Mutations in a nanobody modelled against an Oscillibacter DUF3795 protein

The starting design was a 119-residue nanobody that set all three CDR loops against a largely helical face of the DUF3795 domain-containing protein from Oscillibacter sp. 1-3. All structures and binding effects here were computed from modelled interfaces, not measured.

Target sequence: MKRIPDEDCASICGLFCGACPSFPDECHGCLSDYVRKGCQNCADHGFLDCAVCHGVRRCCECQDFPCEKLREFSTKPVINGICNHASVIPDSLRMREVGIPQWLREKIEQHKCPACGELITWFDMGSHRCNGQKHP

Starting design: EVQLLESGGGLVQPGGSLRLSCAASGRTDSIYAMAWFRQAPGKERELVSEIYKSGSTYYADSVKGRFTISRDNSKNTLYLQMNSLKPEDTAVYYCNAKTARRGRVDSYWGQGTLVTVSS

Modelled complex:
Amino acid sequence: MKRIPDEDCASICGLFCGACPSFPDECHGCLSDYVRKGCQNCADHGFLDCAVCHGVRRCCECQDFPCEKLREFSTKPVINGICNHASVIPDSLRMREVGIPQWLREKIEQHKCPACGELITWFDMGSHRCNGQKHP
Amino acid sequence: EVQLLESGGGLVQPGGSLRLSCAASGRTDSIYAMAWFRQAPGKERELVSEIYKSGSTYYADSVKGRFTISRDNSKNTLYLQMNSLKPEDTAVYYCNAKTARRGRVDSYWGQGTLVTVSS
């Protein structure tokens, strides 16, 4: 059975974990019990520790949002013209506006291939192919 | 696409004031943040101030208390009120807009407006 992203995929920093190449085989989301060991978004950047320190579950709930740490995270790395971190601020703003459940519905639809139903990773947006066709 | 057009630059004496404007046109409904950057001769472009659609603002330490960023959403116009200007504020000031659509984030720049602070 293919796992559908739930609220654990609304990451602390604002990434949609359903678009991560590790989802779902190696990770069920940033806030789940099954997280890829050494995940760069949490382990390397200290977002879990920061959230605990500030008494929030996610950066979008923080009084300092969007803080310098989050702004700097959102600008790098850029790999082959793609920065998957670039979305964290606008996505966190959207989470605040419409709530997590509605935000998840939007992100799933945004990343779902209409032809094959698979979730398209951050890095394959605009280059996904199925049945010999390129999908947006 | 978003197009940005800056105005309001010029020559001013130390201690003076200027107000920069940036008119945004095109697909402005996807803008989630607008900012002012500046680049002095021989230096890298630096973020001066940013305003998010939520109303939250950011200011570089060098301009806090002297500069005020604001946005008129009805006119899609960004402003920077610059008070107590110093020679160190001399730079080309660039308007920046960040958009988010269907998981794609893009950044747009104006052509810049020159601010010279000199006695």
């Amino acid at each position: 059975m293919k796992r559908i992203p739930d609220e654990d995929c609304a990451s602390i920093c604002g990434l949609f974990c359903g678009a991560c190449p590790s989802f779902p085989d190696e990770c069920h989301g940033c806030l789940s019990d099954y997280v890829r060991k050494g995940c760069q978004n949490c382990a390397d950047h200290g977002f879990l520790d920061c959230a605990v320190c500030h008494g929030v579950r996610r950066c979008c709930e923080c009084q300092d949002f969007p803080c310098e740490k989050l702004r700097e995270f959102s600008t790098k790395p850029v790999i082959n013209g793609i920065c998957n971190h670039a979305s964290v601020i606008p996505d966190s703003l959207r989470m605040r506006e419409v709530g997590i459940p509605q935000w998840l519905r939007e992100k799933i639809e945004q990343h779902k291939c209409p032809a094959c139903g698979e979730l398209i990773t951050w890095f394959d947006m605009g280059s996904h192919r199925c049945n010999g066709q390129k999908h947006p | 696409e978003v197009q940005l057009l800056e105005s309001g630059g010029g020559l001013v004496q130390p201690g003076g004031s200027l107000r920069l404007s940036c008119a945004a046109s095109g697909r402005t409904d996807s803008i989630y943040a607008m900012a002012w950057f500046r680049q002095a001769p021989g230096k890298e472009r630096e973020l001066v101030s940013e305003i998010y659609k939520s109303g939250s603002t950011y200011y570089a330490d060098s301009v806090k208390g002297r500069f005020t960023i604001s946005r008129d959403n009805s006119k899609n116009t960004l402003y920077l009120q610059m008070n107590s200007l110093k020679p160190e504020d001399t730079a080309v000031y660039y308007c920046n807009a960040k958009t988010a659509r269907r998981g794609r984030v893009d950044s747009y720049w104006g052509q810049g407006t020159l601010v010279t602070v000199s006695s």

Numbering is sequential along each chain, not by an antibody scheme. In CDR1, Tyr32 lay against target Ile89, Pro90 and Leu93. In CDR2, Tyr52 met target Pro66 and Ile89, Lys53 formed a salt bridge with target Glu97, and Tyr58 rested on target Arg71. In CDR3, Ala100 touched target Pro90, the Gly103 backbone hydrogen-bonded to target Gln110, and Val105 covered target Ala86 and Ser87. Each nanobody mutant was made from and compared with the reference, the best design so far.

S56L replaced a CDR2 serine that grazed target Phe65 and Pro66. Predicted affinity was essentially unchanged. Leu56 settled against Phe65 and Tyr52 reached target Leu93, but the Lys53 salt bridge disappeared, perhaps cancelling those gains.

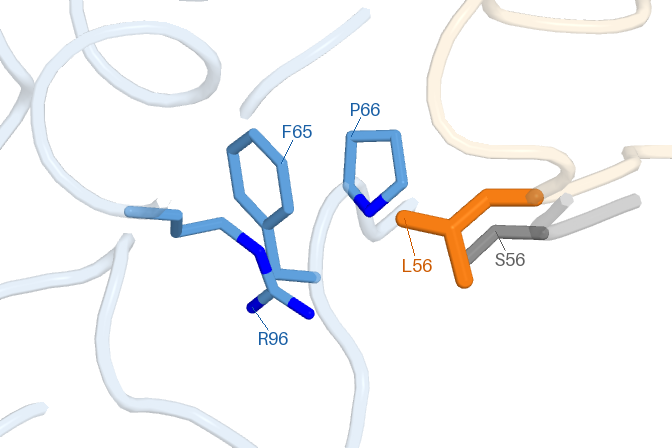
S56L near target Phe65, Pro66 and Arg96, with the old side chain gray, the new one orange and target residues blue. Dashes in these pictures mark polar contacts in a single prediction; the description keeps to bonds found in a majority of the models.

Y32K exchanged the ring lying on target Ile89, Pro90 and Leu93 for a charged chain. The mutant was predicted to bind far worse. It could not be placed reliably, probably because lysine suits this nonpolar patch poorly.

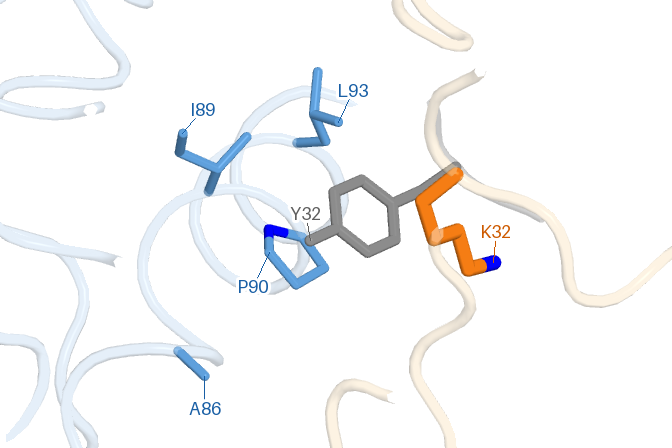
Y32K beside target Ile89, Pro90 and Leu93.

Y32F/Y52F/G103E/V105E removed the hydroxyls from the tyrosines around target Ile89, and put acids at the residues contacting target Gln110, Ala86 and Ser87. Predicted affinity decreased sharply. No dependable pose emerged, and no single mutation could be blamed.

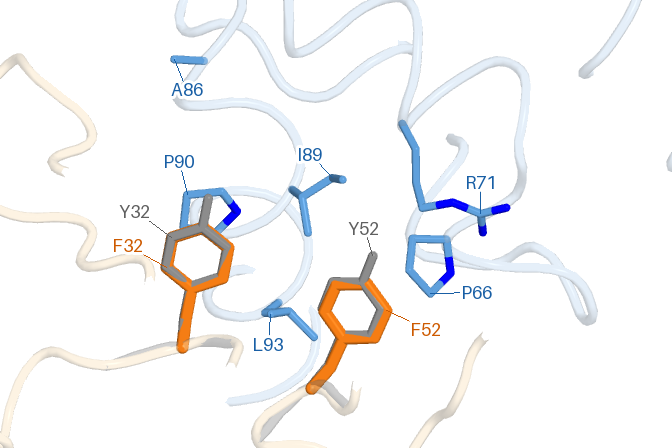
Y32F and Y52F with target Pro66, Ile89, Pro90 and Leu93.

K53L made the salt-bridge partner of target Glu97 nonpolar. This was expected to reduce affinity greatly. The binding mode became uncertain, suggesting that a positive charge here helps anchor CDR2.

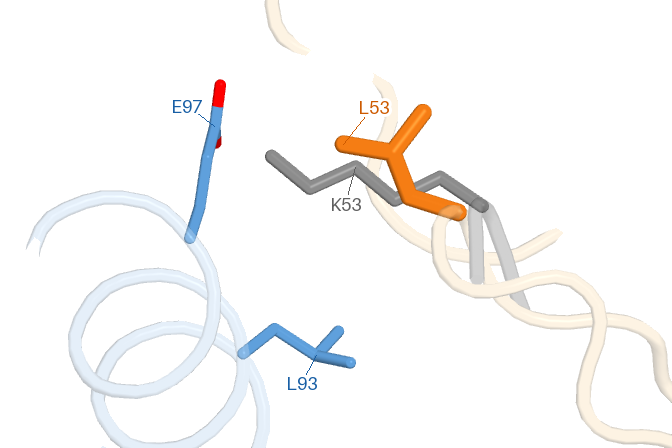
K53L next to target Leu93 and Glu97.

E50S/S54T/R102Q/G103L changed residues lightly touching target Arg71, Leu93 and Gln110, respectively, along with the glycine hydrogen-bonded to Gln110. The combination was predicted to diminish binding severely. Without a trustworthy pose, the cause remained unresolved.

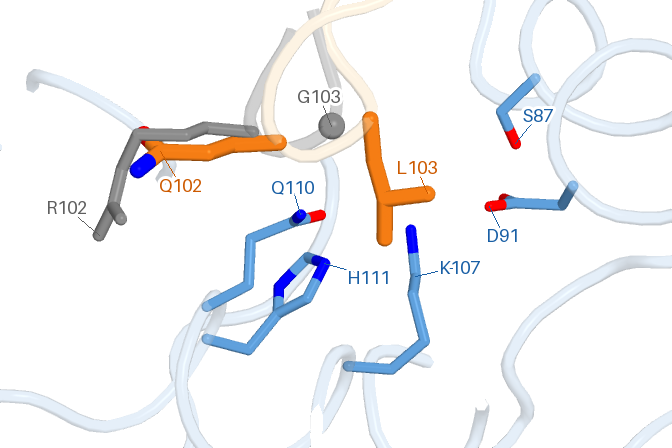
R102Q and G103L near target Lys107, Gln110 and His111.

G103F added an aromatic ring where the glycine backbone bonded to target Gln110. Predicted affinity decreased. The placement was unreliable; this version of CDR3 may have depended on glycine's flexibility or small size.

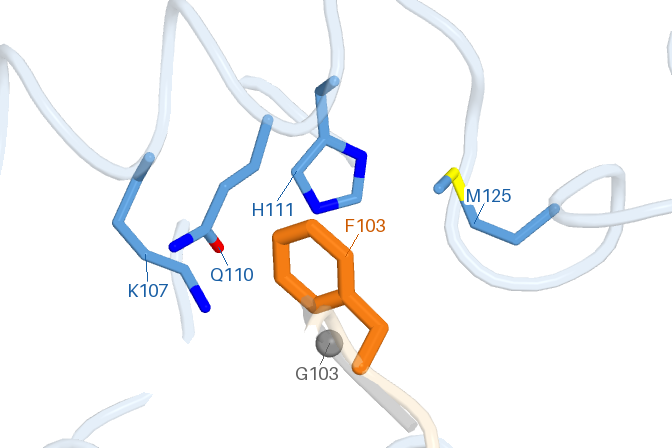
G103F with target Lys107, Gln110, His111 and Met125.

R102M took the charge from a CDR3 residue that only brushed target Gln110. The mutant was predicted to bind about as well as the reference. Met102 was equally peripheral, so the charge apparently contributed little.

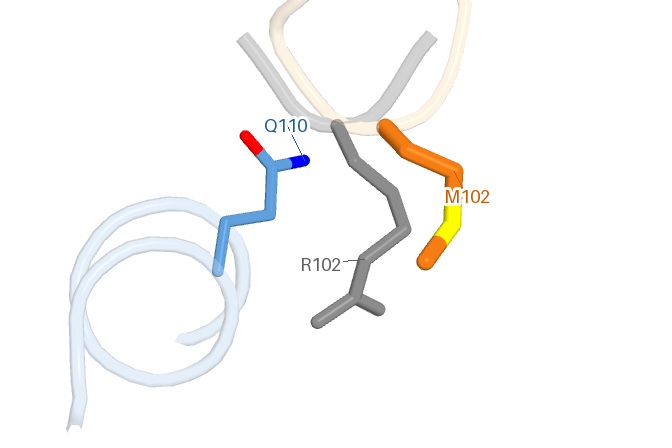
R102M beside target Gln110.

G103K put a long, positive side chain on the backbone that bonded to target Gln110. A large drop in affinity was predicted. No convincing pose was found; beyond the loss of glycine, nearby target Lys107 may have repelled the new charge.

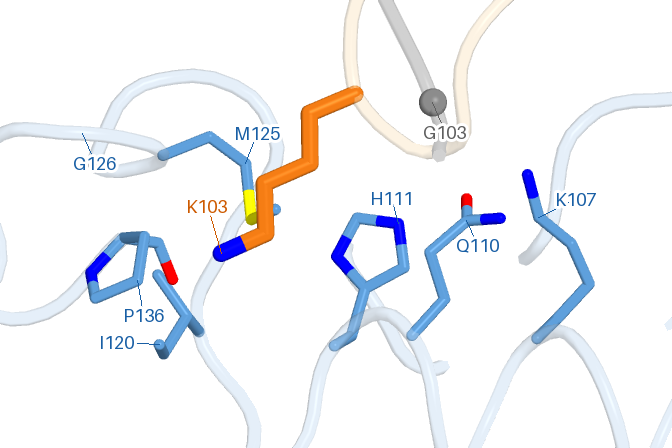
G103K among target Lys107, Gln110, His111 and Met125.

K53R substituted another basic residue for the lysine paired with target Glu97. It was predicted to boost binding and became the reference. Arg53 kept the salt bridge and also lay against Glu97 and target Leu93, probably because its greater reach and flat guanidinium group offered more contact surface.

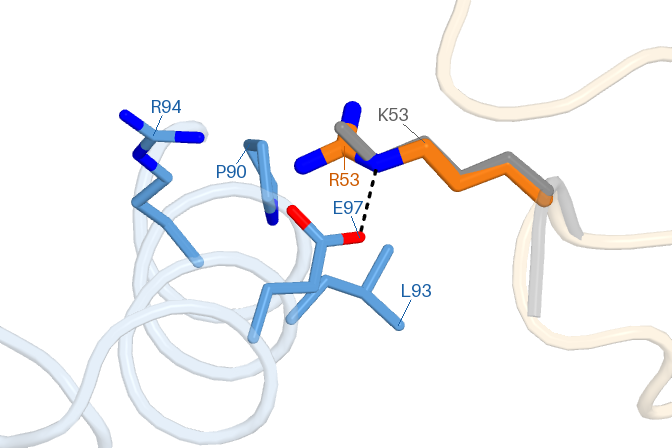
K53R with target Pro90, Leu93, Arg94 and Glu97.

A100E lengthened and charged the CDR3 residue touching target Pro90. Predicted affinity increased, and the mutation was carried forward. Glu100 still touched Pro90 and gained no new partner, so the contacts did not explain the improvement.

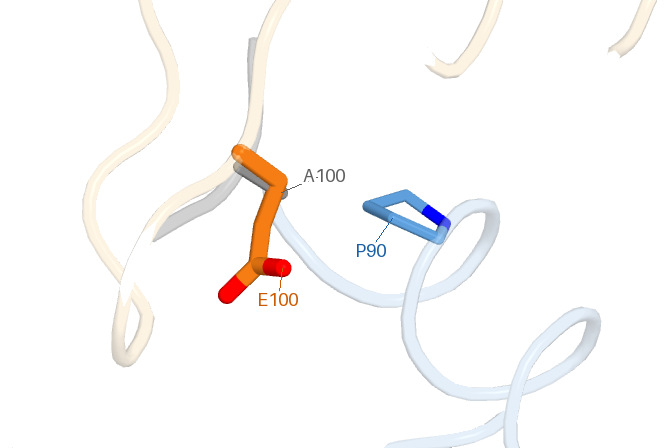
A100E against target Pro90.

R53K restored lysine where arginine engaged target Leu93 and Glu97, now with Glu100 present. This mutant was predicted to bind worse. Lys53 touched Leu93 but lost the salt bridge, suggesting that arginine held both partners more readily.

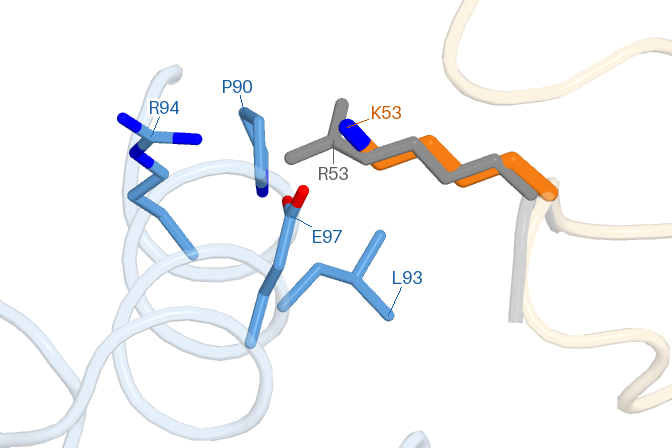
R53K near target Leu93, Arg94 and Glu97.

S54N/E100Y/G103L/S107D altered a serine grazing target Leu93, the glutamate on target Pro90, a glycine now only skimming target Ser87, Lys107 and Gln110, and a CDR3 serine with no steady contact. The set was expected to enhance affinity and became the reference.

Asn54 pressed against Leu93. Tyr100 spread over target Ser87, Pro90 and Asp91 and hydrogen-bonded to Asp91 and Lys107. Leu103 lay against target Gln110, His111 and Met125, while the nanobody's Asp107 made no lasting contact. The broader interface plausibly explained the gain, but credit could not be divided. G103L had also appeared in a mutant predicted to bind far worse, so its value may depend on the accompanying residues.

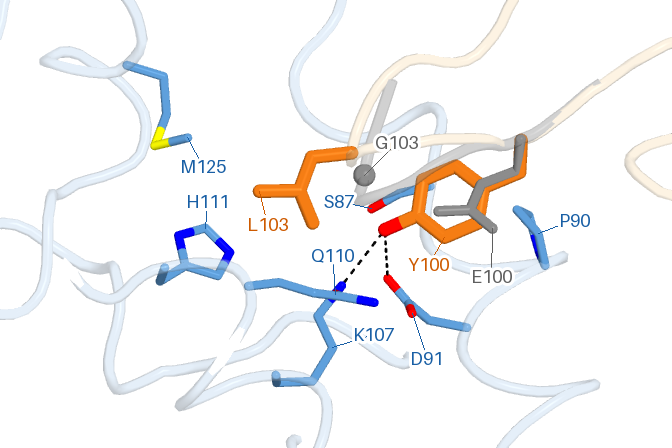
E100Y and G103L with target Pro90, Asp91, Lys107, Gln110, His111 and Met125.

Y52F/R53K/N54G/V105I changed the tyrosine on target Pro66 and Ile89, the arginine on target Leu93 and Glu97, the asparagine on Leu93 and the valine on target Ala86. It was predicted to diminish binding. Phe52 kept the same partners and Ile105 added target Ser87, but Lys53 retained only its salt bridge and Gly54 lost contact. Reduced coverage of Leu93 was a likely cause, though not an isolated one.

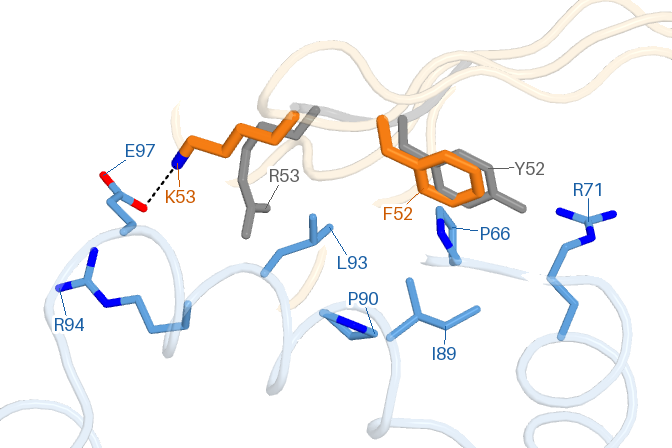
Y52F and R53K with target Pro66, Ile89, Leu93 and Glu97.

Y32A cut the ring on target Ile89, Pro90 and Leu93 back to a methyl group. Predicted affinity decreased steeply. The pose was no longer well defined, presumably because alanine left the patch uncovered.

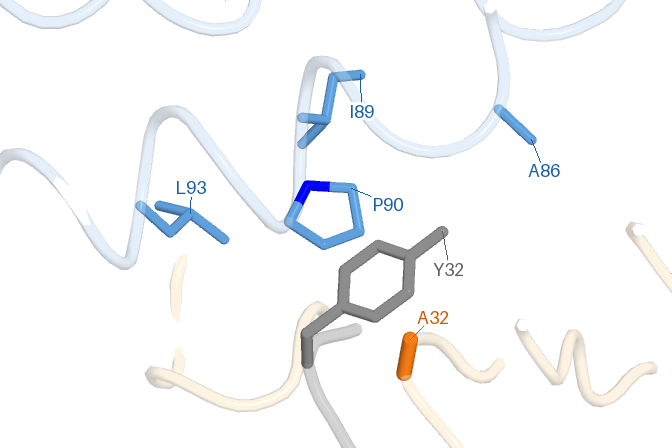
Y32A facing target Ile89, Pro90 and Leu93.

Y100N put a short amide in place of the tyrosine that covered target Ser87, Pro90 and Asp91 and bonded to Asp91 and target Lys107. The mutant was predicted to bind much worse. Asn100 kept only the Pro90 contact, implying that tyrosine's ring and distant hydroxyl were important in this reference.

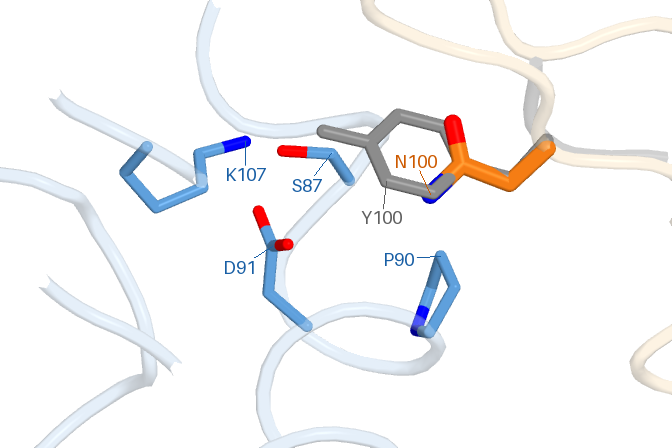
Y100N with target Ser87, Pro90, Asp91 and Lys107.

Y32V placed a branched, nonpolar residue where tyrosine met target Ile89, Pro90 and Leu93. It was expected to reduce affinity substantially. No reliable pose was obtained, suggesting that hydrophobicity without a broad ring was insufficient.

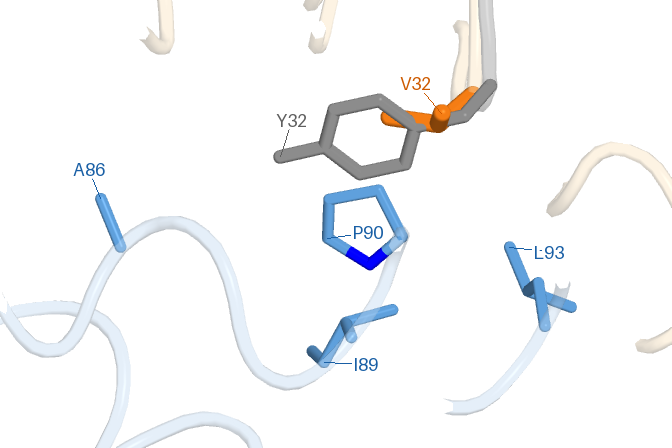
Y32V beside target Ile89, Pro90 and Leu93.

S56D introduced an acid at a serine that now hydrogen-bonded to the backbone of target Phe65. Predicted affinity decreased. Asp56 traded that bond for a salt bridge with target Arg96, which may not have repaid the lost bond and the cost of drawing a carboxylate out of water.

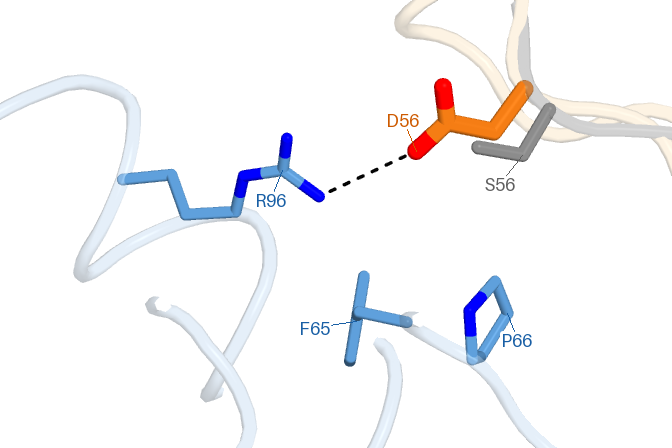
S56D near target Phe65, Pro66 and Arg96.

The best design overall carried K53R/S54N/A100Y/G103L/S107D relative to the start. It was predicted to bind far better than the starting design, and its interface was modelled with confidence.

Final design: EVQLLESGGGLVQPGGSLRLSCAASGRTDSIYAMAWFRQAPGKERELVSEIYRNGSTYYADSVKGRFTISRDNSKNTLYLQMNSLKPEDTAVYYCNAKTYRRLRVDDYWGQGTLVTVSS

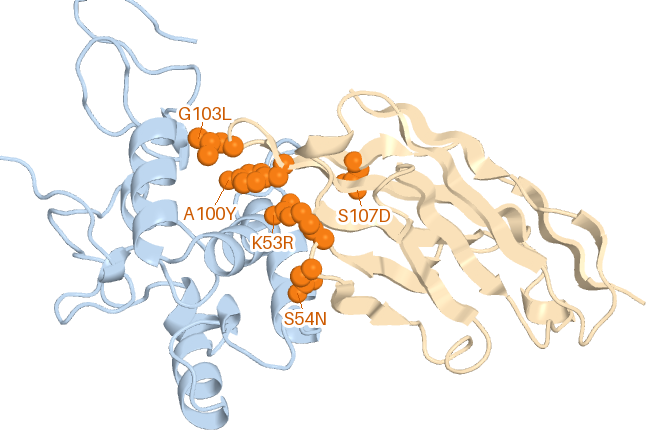
The final complex, with the target pale blue, the nanobody pale orange and side chains that differ from the start as orange spheres.

Against this target, the predictions favor covering the nonpolar helical patch of Ile89, Pro90 and Leu93 while satisfying the charged residues around it. On the nanobody, that means tyrosine at 32, arginine at 53 to span target Leu93 and Glu97, and tyrosine at 100 to cover target Pro90 and hydrogen-bond to target Asp91 and Lys107. Tyr52, Tyr58 and Val105 supply flanking contacts, and Ser56 bonds to the target backbone. Asn54 and Leu103 extend the interface, although their support comes only from combined mutations, while position 102 tolerated methionine.

The predictions argue against small or charged residues at 32, leucine or lysine at 53, asparagine at 100 and aspartate at 56, even with its new salt bridge. They also disfavor lysine or phenylalanine at 103, at least in the starting loop.